# Fitting a nanobody to an Azospirillum nucleotidyltransferase domain

This site on a nucleotidyltransferase domain-containing protein from Azospirillum sp. poses a mixed chemical problem. Acidic side chains lie among tyrosines and aliphatic groups on a helical surface, beside a strand with accessible backbone. A binder has to cover the greasy parts without stranding the polar ones.

Target sequence: MPDTLTKKVPDPLALDVVRELKARLQRRFGDRLVAVYLFGSRARGDHRPDSDTDVAVFLEEEENDPVEERYDVIDDSYDLLLERGLYIQPWTLPEGARQDPRRYRCGPLVASILRDGIQV

Starting nanobody: QVQLQESGGGLVQAGGSLRLSCAVSGSIFGIYLMGWYRQAPGKQREFVASITIRGKTNYRDSVKGRFTISRDNAKNTVYLQMNSLKPEDTAVYYCNAESLIPDDYPGYVDYWGQGTQVTVSS

Co-folded model of the target and the binder:
Amino acid sequence: MPDTLTKKVPDPLALDVVRELKARLQRRFGDRLVAVYLFGSRARGDHRPDSDTDVAVFLEEEENDPVEERYDVIDDSYDLLLERGLYIQPWTLPEGARQDPRRYRCGPLVASILRDGIQV
Amino acid sequence: QVQLQESGGGLVQAGGSLRLSCAVSGSIFGIYLMGWYRQAPGKQREFVASITIRGKTNYRDSVKGRFTISRDNAKNTVYLQMNSLKPEDTAVYYCNAESLIPDDYPGYVDYWGQGTQVTVSS
């Protein structure tokens, strides 16, 4: 049997769409946007055609309405579903969790993203 | 917890109209997306329409122009206006809500209604 998973081969469409998402988020958040990662099956290259596109969005924490920020990220991701047909599951994460995952409940997820994800 | 209550299903002749409603009750913090799915006997559940909290909409191609989704955020209710109904629209229609988890964990949770039957006769 041929070996189809000899190395990480990310989905090129997902990378392209996530680059566009990053550009939109940069316009929205400016310097508060610290990093964007593609992760999950599309980053590993073992996805199905109907797999979600998992995206991590790291924002500087501020005294804002954090629910509204998550809505904003979801809304920009939904626009790309409408335009490009790719369903993005965005994960809005505090930048502090990237710096010190052990101090956050989302730490195990963030550690996995840093290990296996692709920074865009 | 969150409960979804569908209403408005029934029997209608082809070419007719129905309006489905889905009311959300309980701990409704963080709901950002609501929508409708349908399942005919022997088939997989399929997407029909969705609407974000900001009012952006998406439709299955086969219902575009015939169905309209709308949302009343103050009442946490979503509506599906179904016009020009066809026999192939016959299915159980399910309401769905996607919500943020309210703690500092960034996860998501889905809620589903029990469904309402829509039957379109020839």
């Amino acid at each position: 049997m041929p070996d189809t998973l000899t190395k990480k081969v990310p989905d090129p469409l997902a990378l392209d769409v996530v680059r566009e998402l990053k550009a939109r988020l940069q316009r929205r958040f400016g310097d508060r946007l610290v990093a964007v990662y593609l992760f999950g099956s599309r980053a590993r290259g073992d996805h199905r055609p109907d797999s979600d596109t998992d995206v991590a969005v790291f924002l500087e924490e501020e005294e804002n309405d954090p629910v509204e920020e998550r809505y904003d990220v979801i809304d920009d991701s939904y626009d790309l579903l409408l335009e490009r047909g790719l369903y993005i599951q965005p994960w809005t994460l505090p930048e502090g969790a990237r710096q010190d995952p052990r101090r956050y409940r989302c730490g195990p997820l963030v550690a996995s993203i840093l290990r296996d994800g692709i920074q865009v | 917890q969150v409960q979804l209550q569908e209403s408005g299903g029934g029997l209608v002749q082809a070419g007719g109209s129905l309006r489905l409603s889905c009311a959300v009750s309980g701990s409704i913090f963080g709901i950002y997306l609501m929508g409708w799915y349908r399942q005919a006997p022997g088939k997989q559940r399929e997407f029909v329409a969705s609407i974000t909290i900001r009012g952006k909409t998406n439709y299955r191609d086969s219902v575009k122009g015939r169905f309209t989704i709308s949302r009343d955020n103050a009442k946490n209710t979503v509506y599906l206006q179904m016009n020009s109904l066809k026999p192939e629209d016959t299915a159980v229609y399910y309401c769905n809500a996607e919500s943020l988890i309210p703690d500092d964990y960034p996860g998501y949770v889905d809620y589903w209604g029990q469904g309402t039957q829509v039957t379109v006769s020839s």

All structures and binding outcomes here are computed predictions, with no assay behind them. Numbering runs sequentially along each chain rather than by an antibody scheme. Residues belong to the binder unless marked as the target's.

## The helical face and the neighbouring strand

Step 1. Does the binder attach better after T52I+N58L+L100F?

Result: No, it is predicted to attach about as before, so the starting design stays. I52 adds packing on target D75, and F100 on target I74. L58 gives up asparagine's contacts with target Y78 and reaches target L81, while G107 loses its hydrogen bond to target R70. Added packing may simply offset lost hydrogen bonds.

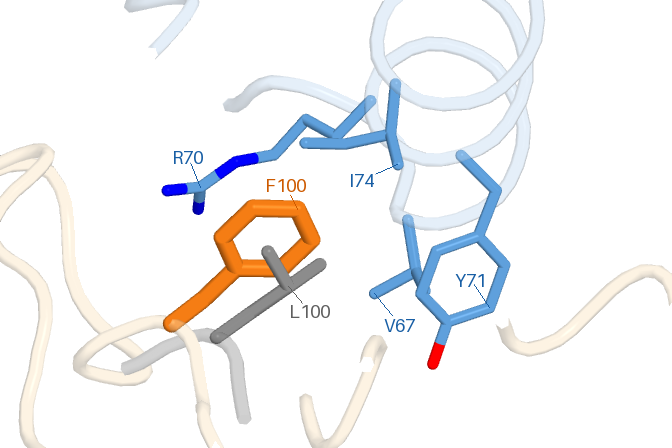
L100F beside target V67, R70, Y71 and I74, with the old side chain gray, the new one orange and the target's residues blue. Here and below, any dashes link polar atoms that lie close in one sampled model; only those that persist from model to model count as bonds in the text.

Step 2. Would G30R+Y32E be preferred over the best design so far?

Result: No, the starting design is predicted to bind far better. Its Y32 rests against target Y71 and I74, and G30 grazes that same tyrosine. The variant cannot be placed reliably, perhaps because two new charges suit this hydrophobic patch poorly.

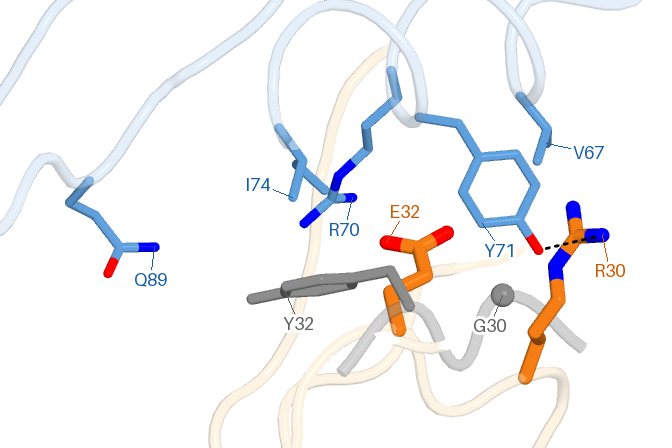
G30R and Y32E with target V67, R70, Y71, I74 and Q89.

Step 3. Would L100F+Y108R be a gain or a loss for binding?

Result: Neither one, as modelled, and neither change is kept. F100 again reaches target I74. R108 preserves tyrosine's hydrogen bond to the target P90 backbone and adds one to target Q89, but gives up packing on target P90 and W91. The exchange appears even.

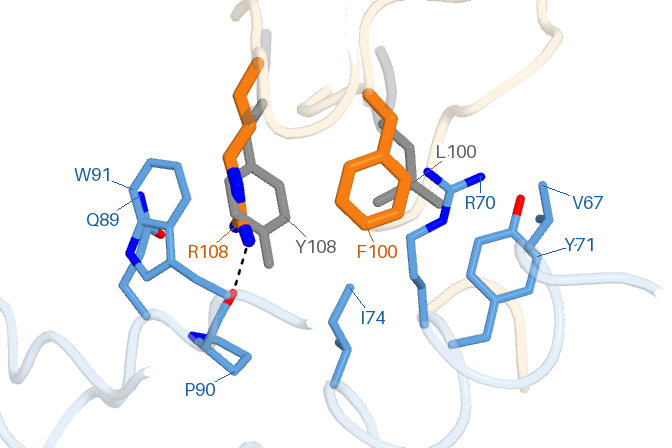
L100F and Y108R with target R70, Y71, I74, Q89, P90 and W91.

Step 4. Does I101L+Y105P retain, exceed or fall short of the binding of the best design so far?

Result: It falls short in the prediction. Position 101 makes little contact either way. P105 stays against target C106 but trades target R105 for L109, and D104 loses its salt bridge to target R105. F29 and L100 also lose packing, suggesting that rigid proline may reshape CDR3 and shift the fit.

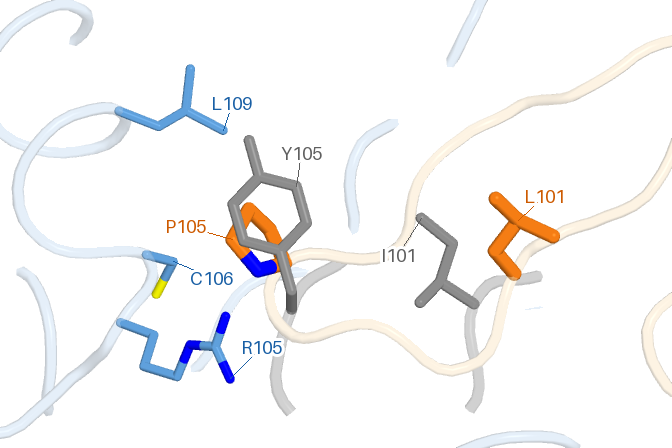
I101L and Y105P with target R105, C106 and L109.

Step 5. After T52I+P106A+Y108R, does the binder attach better than before?

Result: Yes, it is predicted to attach better, and all three changes carry forward. I52 adds target I74 to its contact with target Y78. A106 sits against target C106 and L109, leaving proline's other partners, target W91 and L93. R108 hydrogen-bonds to target Q89 and P90 while touching W91. Backbone hydrogen bonds to target R70 pass from positions 106 and 107 to P102 and D104.

Removing proline may let the loop resettle. The other two changes appear in earlier neutral steps, but P106A is not tested alone.

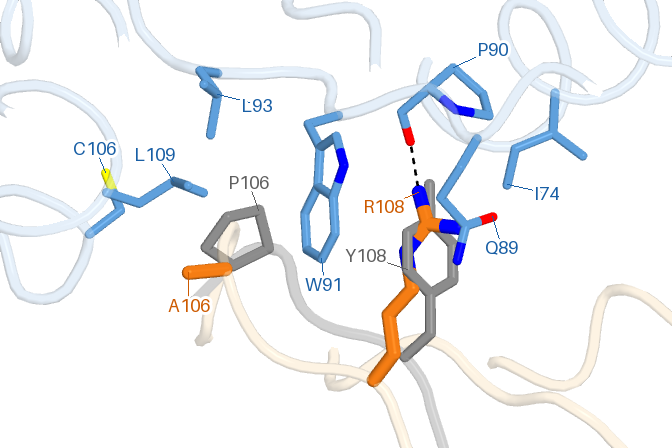
P106A and Y108R with target Q89, P90, W91, L93, C106 and L109.

## CDR2 and the acidic helix

Step 6. Would K56S+R108Y be preferred for engaging the target?

Result: No, the step 5 design has far better predicted binding, and the variant finds no dependable pose. Serine cannot replace the salt bridges from K56 to target D75 and D79. That loss is the likelier cause, since Y108 engages the target's strand in the starting design.

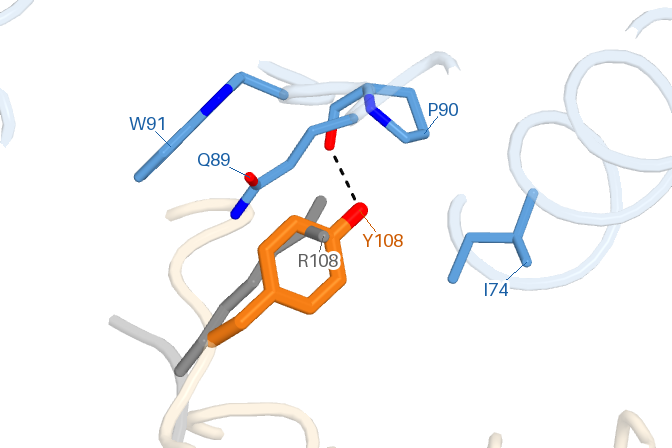
R108Y with target I74, Q89, P90 and W91.

Step 7. Is S50Y+I52T+E98G a gain or a loss?

Result: A large predicted loss. Beforehand, S50 hydrogen-bonds to target Y78, I52 lies against target I74 and Y78, and E98 only brushes target Y87. A tyrosine at 50 may crowd this area, but the variant's placement is too uncertain to tell.

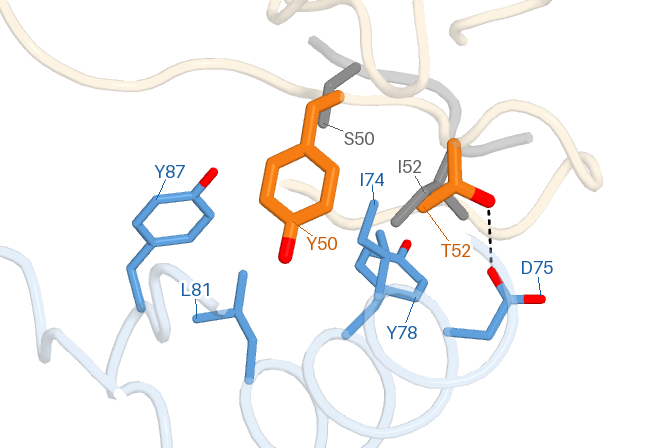
S50Y and I52T with target I74, D75, Y78, L81 and Y87.

Step 8. Does R54N+A106N+R108E match, exceed or fall short of the best design so far?

Result: Its computed binding falls far short, with no clear pose. N54 lacks the charge that pairs R54 with target E68 and D72. N106 brings a polar amide where alanine meets target C106 and L109, and E108 reverses the charge beside the strand. Any of these could contribute.

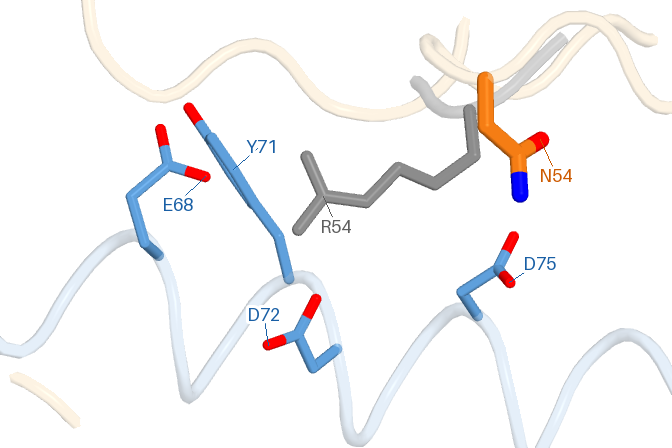
R54N laid onto the earlier design's pose, with target E68, Y71, D72 and D75.

Step 9. Does G30I+R54K make the binder attach better?

Result: No, it is predicted to attach far less well. K54 keeps the salt bridges to target E68 and D72. I30 replaces glycine's backbone hydrogen bond to target Y71 with packing, while F29, I52 and K56 each lose some contact. CDR1 may need glycine's small size or flexibility, though lysine could share the blame.

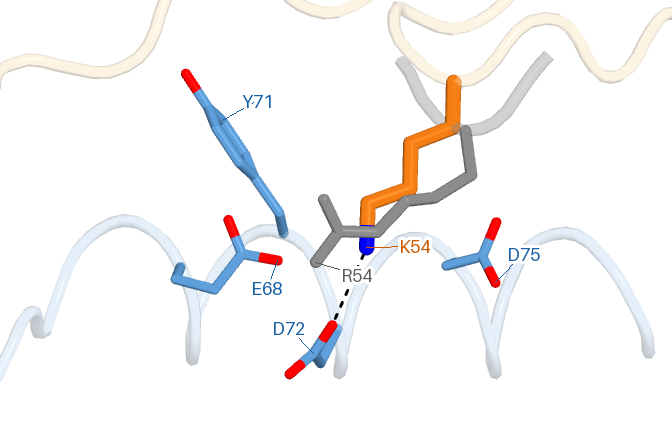
R54K with target E68, Y71, D72 and D75.

## CDR1, CDR3 and the edges of the site

Step 10. Would Y32V+T57F+Y105V be preferred over the best design so far?

Result: No, the step 5 design is expected to bind far better. V32 still touches target Y71 and I74, and position 57 remains peripheral. V105 trades target P94 for W91. I52 and L100 both lose target I74, and P102 loses its bond to target R70, so the smaller valines may support the loops less well.

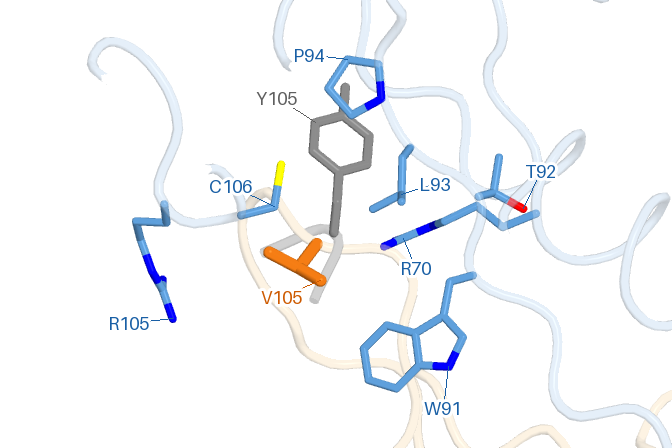
Y105V with target R70, W91, P94, R105 and C106.

Step 11. Would S50Y+R54P+Y105N be a gain or a loss for binding?

Result: A large loss in the model, which settles on no reliable pose. The changes replace the serine bonded to target Y78, the arginine paired with target E68 and D72, and the ring against target P94 and C106. Their effects cannot be separated.

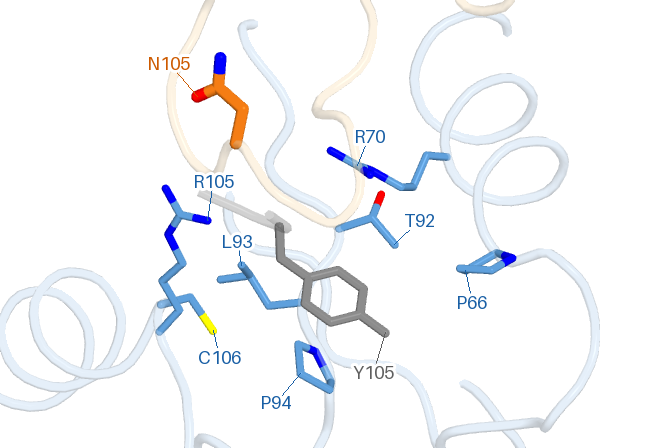
Y105N laid onto the earlier design's pose, with target P66, R70, P94, R105 and C106.

Step 12. Does F29Y+N58I retain, exceed or fall short of the binding of the best design so far?

Result: It exceeds it in the prediction, and both changes carry forward. Y29 keeps phenylalanine's contact with target V67 and adds a hydrogen bond to target D65, a natural partner for its hydroxyl. I58 packs against target Y78, giving up a backbone hydrogen bond there and contact with target L82.

Elsewhere, I31 gains a backbone hydrogen bond to target Y71 and P102 reaches target V67, although S50 loses its bond to target Y78. Better anchoring of CDR1 is a plausible explanation, but neither change is isolated.

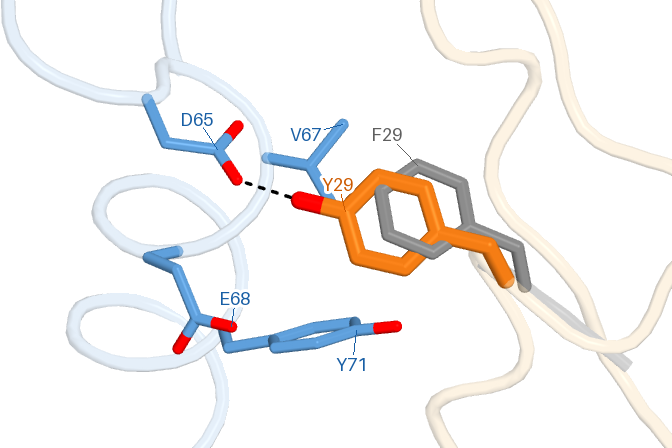
F29Y with target D65, V67, E68 and Y71.

Step 13. After K56Y+R108Y, does the binder attach better?

Result: No, it is predicted to attach far less well and cannot be positioned with confidence. Tyrosine at 56 offers bulk but no charge for target D75 and D79. As in step 6, lost salt bridges are a likely cause, but both steps also replace R108, which bonds to target P90.

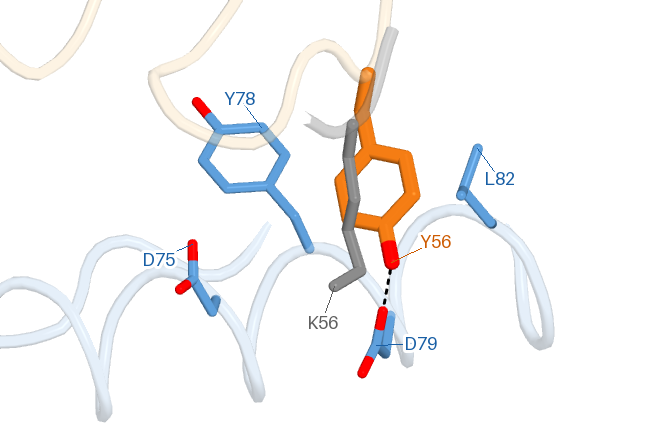
K56Y with target D75, Y78, D79 and L82.

Step 14. Would D104Y+Y105V be preferred for engaging the target?

Result: No, the step 12 design is predicted to bind far better. Y104 moves to target E61 and P94, abandoning aspartate's contact with target R105 and its backbone bond to target R70. V105 trades target P94 for R105. I31 and P102 lose their recent gains, suggesting that the new packing disturbs the wider fit.

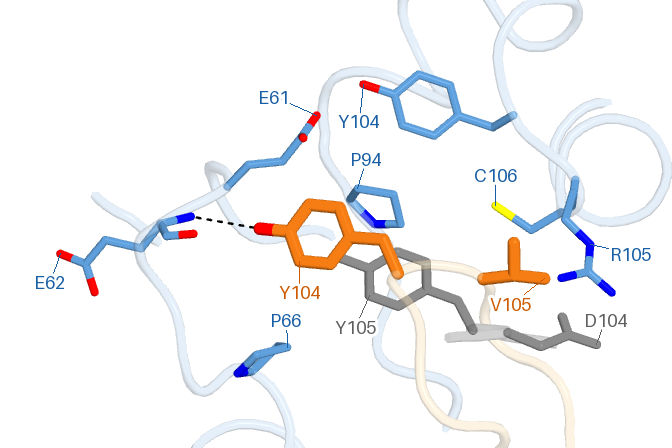
D104Y and Y105V with target E61, P66, P94, R105 and C106.

Step 15. Is Y29G+L33T+D104E a gain or a loss?

Result: A large computed loss. G29 makes a backbone hydrogen bond to target Y71, but G30 loses its own, and no ring remains for target D65 and V67. T33 scarcely reaches target Y78, which leucine packs against. E104 keeps the backbone bond to target R70, so the trimmed CDR1 side chains seem the likelier cause.

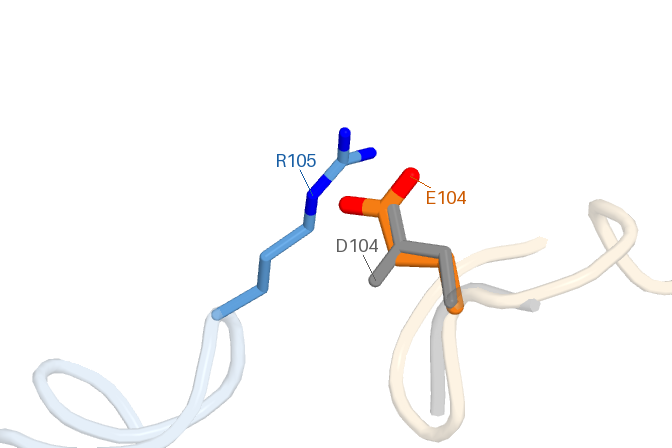
D104E with target R105.

Step 16. Does Y29H+G30L+Y105W match, exceed or fall short of the best design so far?

Result: Its predicted binding falls far short. W105 spreads across target E61, P66, T92, L93 and P94. However, H29 holds no steady contact, L30 rests on target V67, and positions 30 and 31 lose their backbone bonds to target Y71. Broader CDR3 packing apparently does not make up for the altered CDR1.

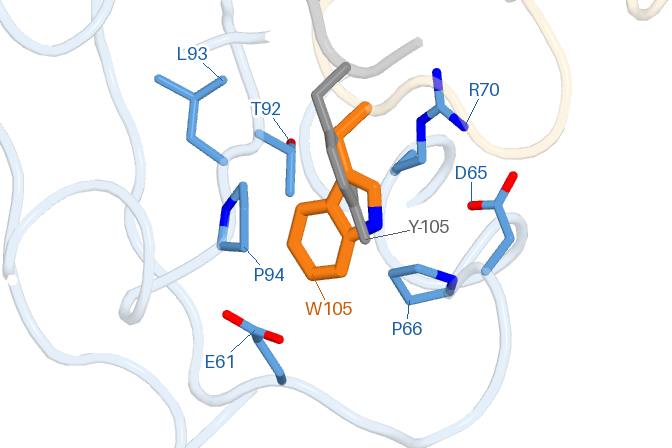
Y105W with target E61, P66, R70, T92, L93 and P94.

## The charged residues of CDR3

Step 17. Does the binder attach better after D103G+R108H?

Result: No, it is predicted to attach far less well. G103 exchanges the salt bridge to target R105 for a backbone hydrogen bond to target D65, which loses its bond with Y29. H108 loses the bond to the target P90 backbone, perhaps because histidine has less reach than arginine or tyrosine.

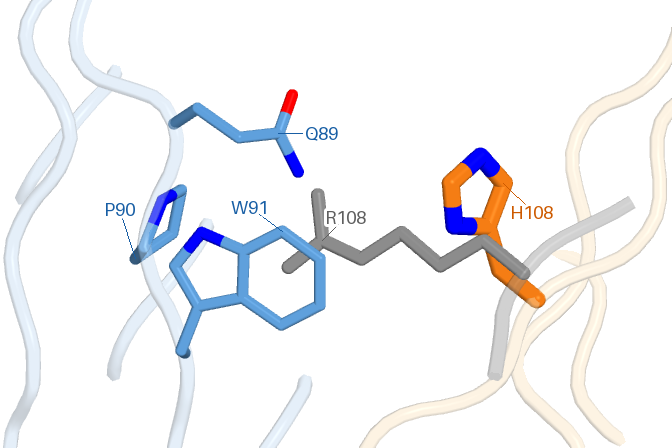
R108H with target Q89, P90 and W91.

Step 18. Would D103N+R108H be preferred over the best design so far?

Result: No, the step 12 design is modelled as binding far better. N103 resembles aspartate in shape but is uncharged and makes no lasting contact. H108 touches target W91 yet again misses the bond to target P90. Either loss could explain the outcome.

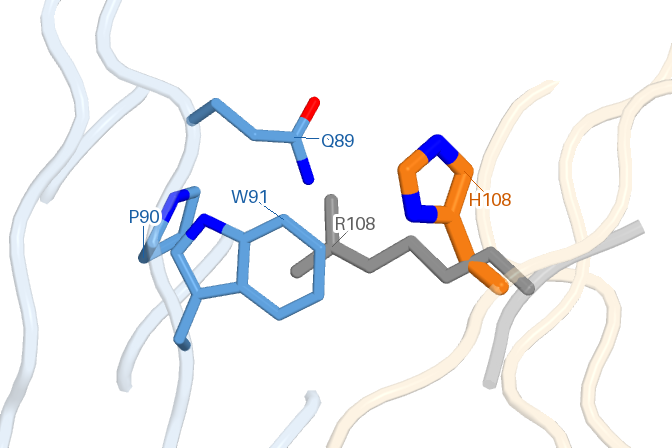
R108H beside target Q89, P90 and W91.

## The whole interface

The best design overall comes from step 12 and carries F29Y+T52I+N58I+P106A+Y108R. It is predicted to bind far better than the start, with a confidently modelled interface.

Final sequence: QVQLQESGGGLVQAGGSLRLSCAVSGSIYGIYLMGWYRQAPGKQREFVASIIIRGKTIYRDSVKGRFTISRDNAKNTVYLQMNSLKPEDTAVYYCNAESLIPDDYAGRVDYWGQGTQVTVSS

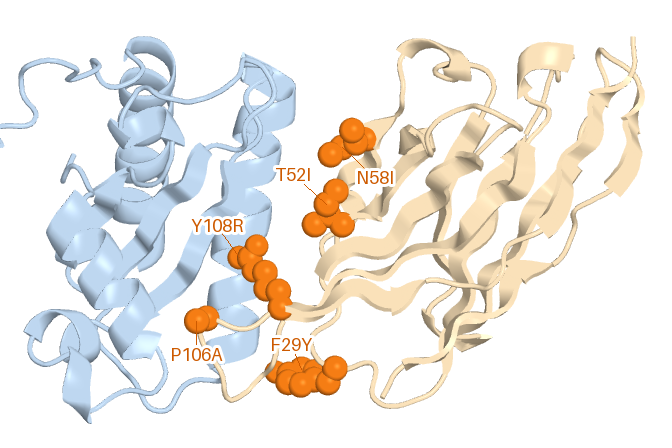
The final complex, with the target pale blue, the binder pale orange and side chains that differ from the start as orange spheres.

Every step combines changes, so preferences at single positions are inferences. Along the helix, the predictions favor positive side chains: R54 for target E68 and D72, and K56 for target D75 and D79. They also favor hydrophobic cover, with Y32 and L100 on target Y71 and I74, and L33, I52 and I58 around target Y78. In CDR1, they favor a hydrogen-bonding tyrosine at 29 for target D65, followed by glycine at 30.

In CDR3, the predictions favor an acidic D103 facing target R105, Y105 against target P94, and a small A106 against target C106 and L109. The loop's backbone bonds to target R70, and a long hydrogen-bond donor at 108 reaches target P90.

The predictions argue against combinations that remove those charges, enlarge positions 30 or 50, or shrink the tyrosines at 29, 32 and 105, even when new packing appears elsewhere.